# Side-chain swaps in a minibinder against a cupin protein

The target is a cupin type-2 domain-containing protein from the Parcubacteria group.

Target sequence: MENKEKIKQRMLREGFSIISEYDDPPNEVFPDHDHPGDQLLIIVRGSIEVTVSGKTSILKPRDEIFFPAKVVHKAKIGPEGCLYIDGERPAAQE

Starting binder: NKEEMIALVRELIPAVREEGMSPFEAMDILLEEFPDYPFGVIKRVKKAIKDGKSEEEIIEIIN

Backbone model:
Amino acid sequence: MENKEKIKQRMLREGFSIISEYDDPPNEVFPDHDHPGDQLLIIVRGSIEVTVSGKTSILKPRDEIFFPAKVVHKAKIGPEGCLYIDGERPAAQE
Amino acid sequence: NKEEMIALVRELIPAVREEGMSPFEAMDILLEEFPDYPFGVIKRVKKAIKDGKSEEEIIEIIN
């Protein structure tokens, strides 16, 4: 299991300015949504199901997923619950 | 607008902590009332309500 503090330090180095730790209960649902900035999720314990562009993935400890700004996704917390780190950063400006 | 969201959050805090509303139900109410508000803010508010943060700390997330 990767150290939570090490994960947060990596996110800071990669420009994620809003870093949160979540320990969510089993089977809870995040409906389809997007973010104005980029989002990185890194799983520490349990599992989370993520659906992006019709493709569903189950993420387990050490797995990660990156959502670029404005990419719509949904999620469901696995049957064991899920402890994960959520980083958000501003979208790249052009 | 921020003032309307703050007012709703003030009502949701006791709903979750004293009246048995789940944090995810509070999140769903916020999403329905403020569909254009950044999702990350709403998710962080839900977490702060669940975690027992003060009203002032929670409002700071919105600001």

All structures and binding outcomes here are computed predictions, not measurements.

## Design 1

Together, F24Y, M27N, F39Y and R44K are predicted to weaken binding greatly. In the starting binder, Phe24, Met27 and Phe39 all lie against target Phe30, while Arg44 rests on target Ile18. Making three nonpolar neighbours of that aromatic ring more polar may be costly, but the variant cannot be placed reliably enough to tell.

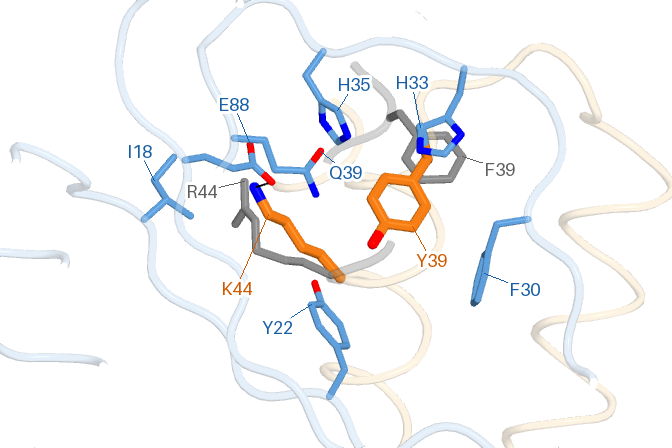
F39Y and R44K near target Ile18, Phe30, His33 and His35, with old side chains gray, new ones orange and target residues blue. The close-ups each come from a single predicted structure, whose polar contacts are dashed; a bond that most other predictions lack is treated as absent in the text.

## Design 2

F24K, K43L and R44I make for a much worse predicted binder than the start, with no clear docking position. Binder Lys43 normally hydrogen-bonds to target Tyr84 and pairs with target Asp86. Leucine can do neither, though the other swaps could matter just as much.

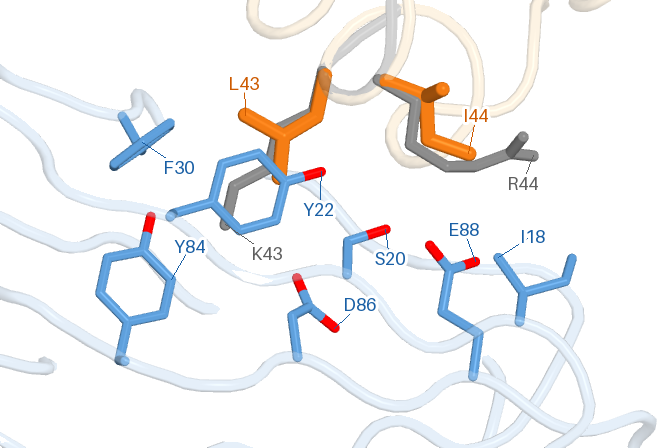
K43L and R44I, overlaid on the earlier pose, near target Ile18, Tyr84 and Asp86.

## Design 3

We can expect F24Q, F39L, G40P and K43E to make binding far weaker. The new contacts are uncertain, but glutamate at binder position 43 would face the like charge of target Asp86, and proline could distort the binder's third helix. Both binder rings that meet target Phe30 also disappear.

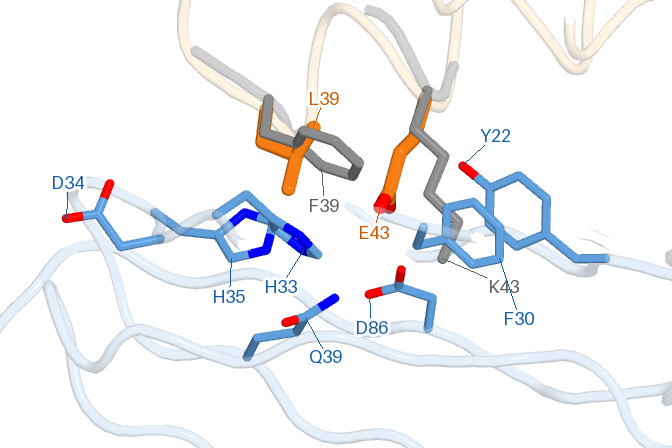
K43E and F39L, overlaid on the earlier pose, near target Phe30, His35 and Asp86.

## Design 4

L31F, R44Q and K46F are estimated to diminish binding sharply, leaving the complex poorly defined. Phenylalanine cannot replace the salt bridge from binder Lys46 to target Asp24. The other swaps may disturb packing against target Pro31 and Ile18.

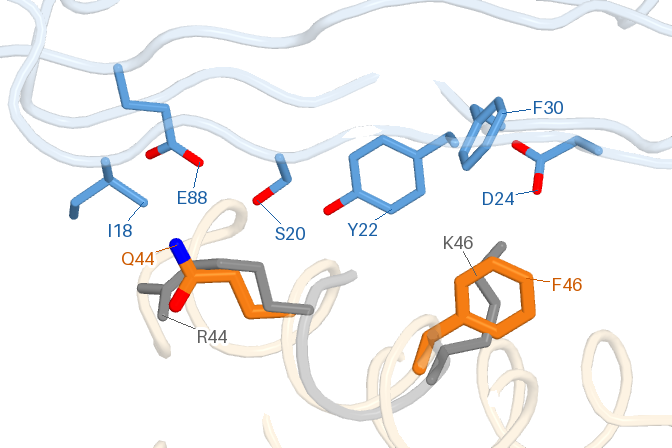
K46F and R44Q, overlaid on the earlier pose, near target Ile18 and Asp24.

## Design 5

Swap in F24H, M27L, E32A and S54T, and predicted binding stays about the same, so the start remains the best design so far. Binder His24 and Leu27 both keep contact with target Phe30, and the histidine adds hydrogen bonds to target Glu28 and the Val29 backbone. Binder Lys46 gains a salt bridge to target Glu28 while binder Lys43 loses its own, so gains and losses may cancel.

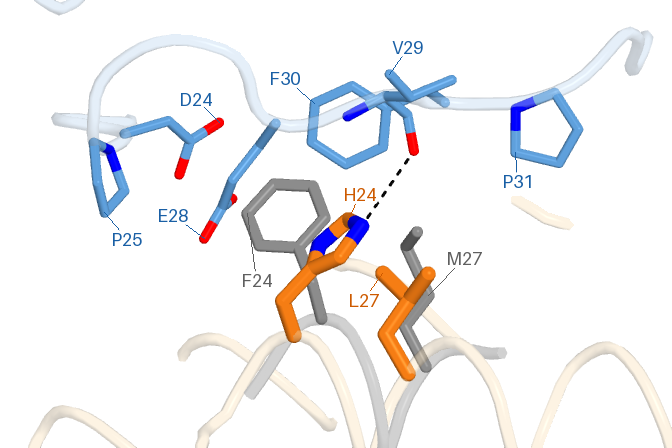
F24H and M27L beside target Glu28, Val29 and Phe30.

## Design 6

With F24H, P38D, K43M and K46R, predicted binding improves, and all four carry forward. Binder His24 makes the same hydrogen bonds as in design 5. Binder Arg46 bridges target Asp24 and Glu28 and lies against Phe30, a job plausibly suited to its broad, flat guanidinium group.

Binder Met43 gives up lysine's polar contacts but still packs against target Tyr22 and Phe30. Binder Asp38 reaches target Pro36, albeit near the like charge of Glu88. No single swap can take the credit.

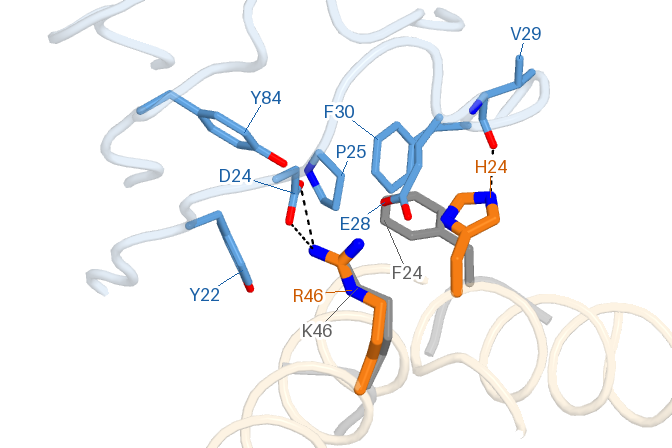
F24H and K46R beside target Asp24, Glu28, Val29 and Phe30.

## Design 7

D38E, F39W, R44M and K50P are predicted to weaken binding severely relative to design 6, and give no dependable complex. Tryptophan may be too large for the site formed by target Phe30, His33 and His35. Binder Arg44's salt bridge to target Glu88 and binder Lys50's hydrogen bond to the target Asp23 backbone also lose the side chains that make them.

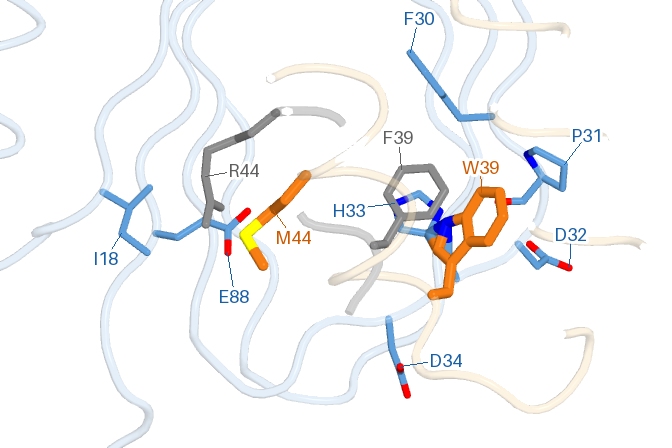
F39W and R44M near target Ile18, Phe30, His33 and Glu88.

## Design 8

L8K, M27L, Y37A and E60A make for a better predicted binder, now the best design so far. Only binder position 27 steadily touches the target, with leucine meeting target Phe30 just as methionine does. The contacts do not explain the gain, and M27L also appears in the neutral design 5.

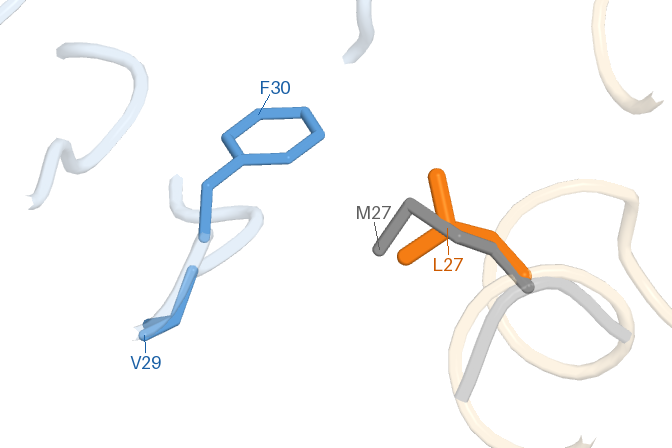
M27L beside target Val29 and Phe30.

## Design 9

There is reason to expect that H24M, D28M, L31Y and F39Q make binding much weaker than in design 8. New contacts do form: binder Met28 meets target Pro31, binder Tyr31 reaches target His33, and binder Gln39 hydrogen-bonds to target His73.

However, binder positions 24 and 50 lose their hydrogen bonds, positions 39 and 46 leave target Phe30, and binder Arg46 no longer pairs with target Glu28. Those losses apparently outweigh the additions.

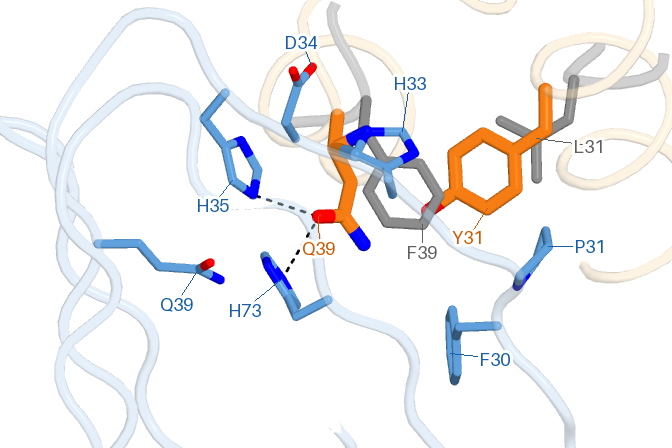
F39Q and L31Y near target Phe30, Pro31, His33 and His73.

## Design 10

L27I, D38Q, F39L and K47F are estimated to reduce binding greatly, with no trustworthy placement. Binder Lys47 lies along target Glu21 and Tyr22 and hydrogen-bonds to the former's backbone, a bond that a phenylalanine side chain cannot make. Losing the ring at binder position 39 may add to the cost.

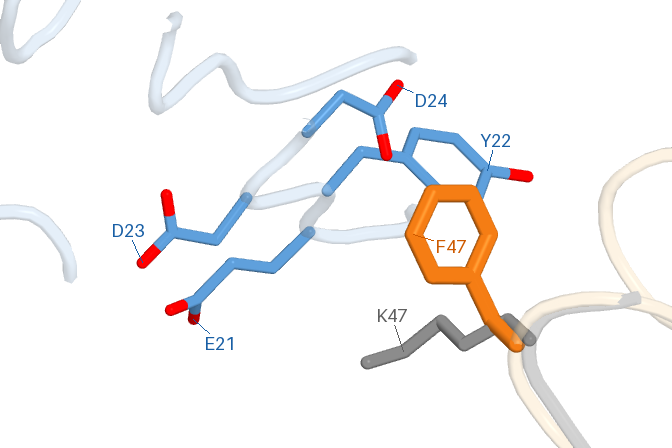
K47F, overlaid on the earlier pose, beside target Glu21 and Tyr22.

## Design 11

Bring in L27K, F39Y, R44E and K50N, and modelled binding ends up far weaker, its geometry unresolved. Likely liabilities include a charge replacing binder Leu27 against target Phe30, and an acid at binder position 44, near target Glu88.

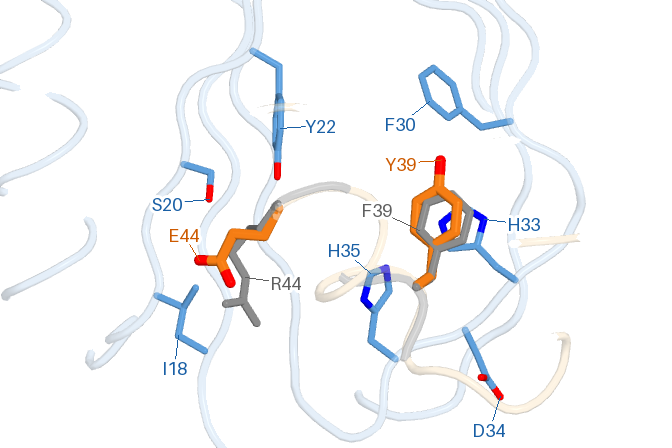
F39Y and R44E, overlaid on the earlier pose, near target Ile18, Phe30 and His35.

## Design 12

With E19D, H24N and S54T, predicted binding deteriorates relative to design 8. Of these binder positions, only 24 has steady target contacts. Asparagine keeps the hydrogen bond to the target Val29 backbone but loses the one to Glu28, along with the packing against Phe30. That suggests histidine's ring contributes more than polarity alone.

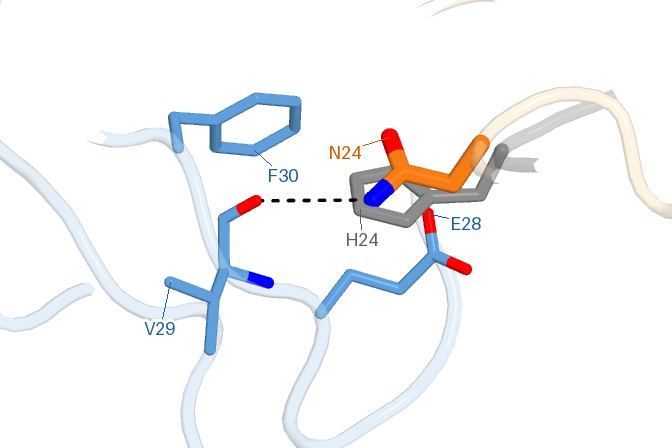
H24N beside target Glu28, Val29 and Phe30.

## Design 13

S22K, D28L and L31H are predicted to strengthen binding, giving a new best design so far. Where binder Asp28 only grazes target Val29, leucine settles against target Pro31, a plausible nonpolar gain. Binder His31 merely brushes that proline's loop, and binder Lys22 makes no lasting contact. Binder His24 loses its hydrogen bond to target Glu28, so that bond seems dispensable.

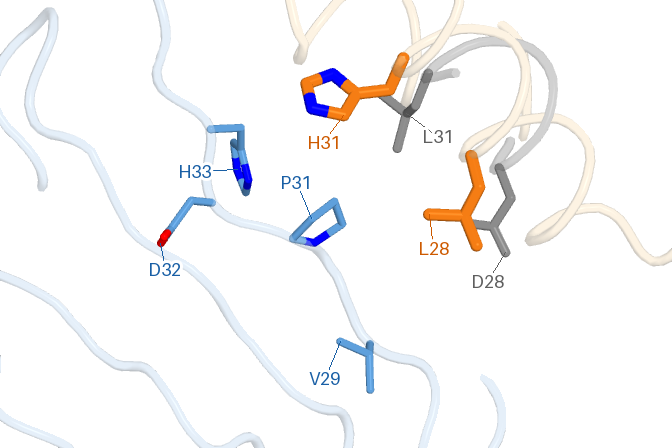
L31H and D28L near target Val29, Pro31, Asp32 and His33.

## Design 14

L27M, R44V and R46I make for a far worse predicted binder than design 13, and it docks differently. Binder Met27 now meets target Phe66, binder Val44 meets target Lys55, and binder Ile46 has no steady partner. Removing both arginines, and with them the bridges to target Asp24 and Glu28, may unseat the binder.

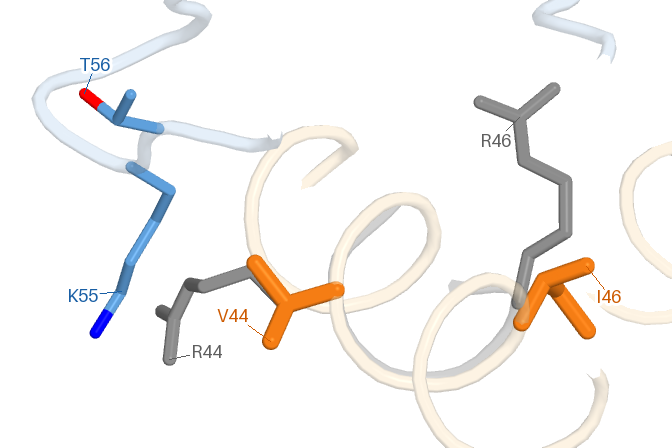
R46I and R44V near target Lys55 and Thr56, with the old binder overlaid on the new pose.

## Design 15

We can expect L28Y, R44T, R46H and K47N to make binding much weaker. No convincing complex emerges, but a shorter, mostly neutral histidine is unlikely to span target Asp24 and Glu28 as binder Arg46 does. Binder Asn47 may likewise fall short of the target Glu21 backbone.

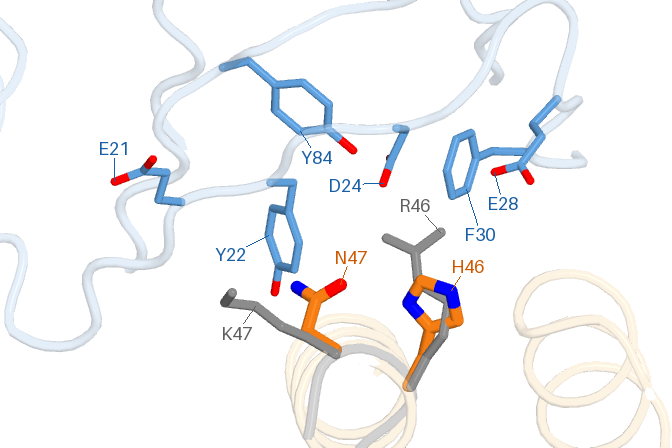
R46H and K47N, overlaid on the earlier pose, near target Glu21, Asp24 and Glu28.

## Design 16

H24F, L27I, G40D and R46E are estimated to diminish binding drastically, leaving the binder's position uncertain. Charge repulsion is a reasonable guess: binder Glu46 would face target Asp24 and Glu28, and binder Asp40 would sit near target Glu88. Restoring binder Phe24 also removes the side chain that bonds to the target Val29 backbone.

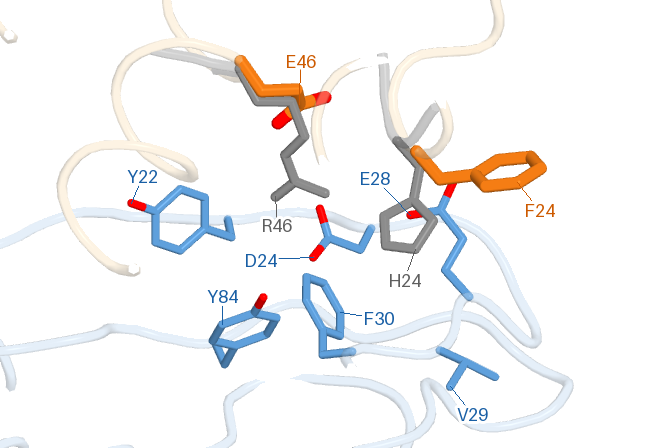
H24F and R46E, overlaid on the earlier pose, near target Asp24, Glu28 and Val29.

## What this target wants from a binder

Design 13 is the best overall and is predicted to bind far better than the start, with a confidently modelled interface. It combines the swaps of designs 6, 8 and 13.

Final binder: NKEEMIAKVRELIPAVREEGMKPHEALLILHEEFPDADFGVIMRVRKAIKDGKSEEEIIAIIN

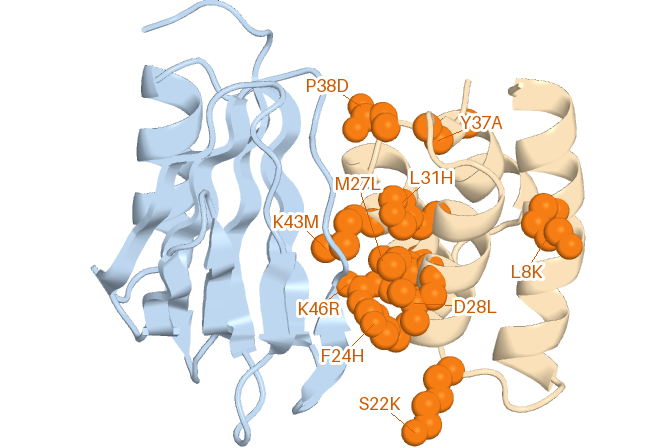
The final complex, with the target pale blue, the binder pale orange and side chains that differ from the start as orange spheres.

Because swaps always come in groups, individual preferences are inferences. The predictions favor surrounding target Phe30 with binder Leu27, Phe39 and Met43, plus His24, whose ring both packs and hydrogen-bonds to the target backbone. Binder Leu28 extends this nonpolar surface to target Pro31.

Along the binder's third helix, they favor long, basic side chains: Arg46 for target Asp24 and Glu28, Arg44 against target Ile18, and Lys47 and Lys50 for the target backbone at Glu21 and Asp23.

They disfavor replacing binder Phe39 or Arg44, since every design that does so fares far worse, even with conservative swaps. Also best avoided in the binder are polar residues at 27, acids at 40, 43, 44 or 46, and prolines in the third helix.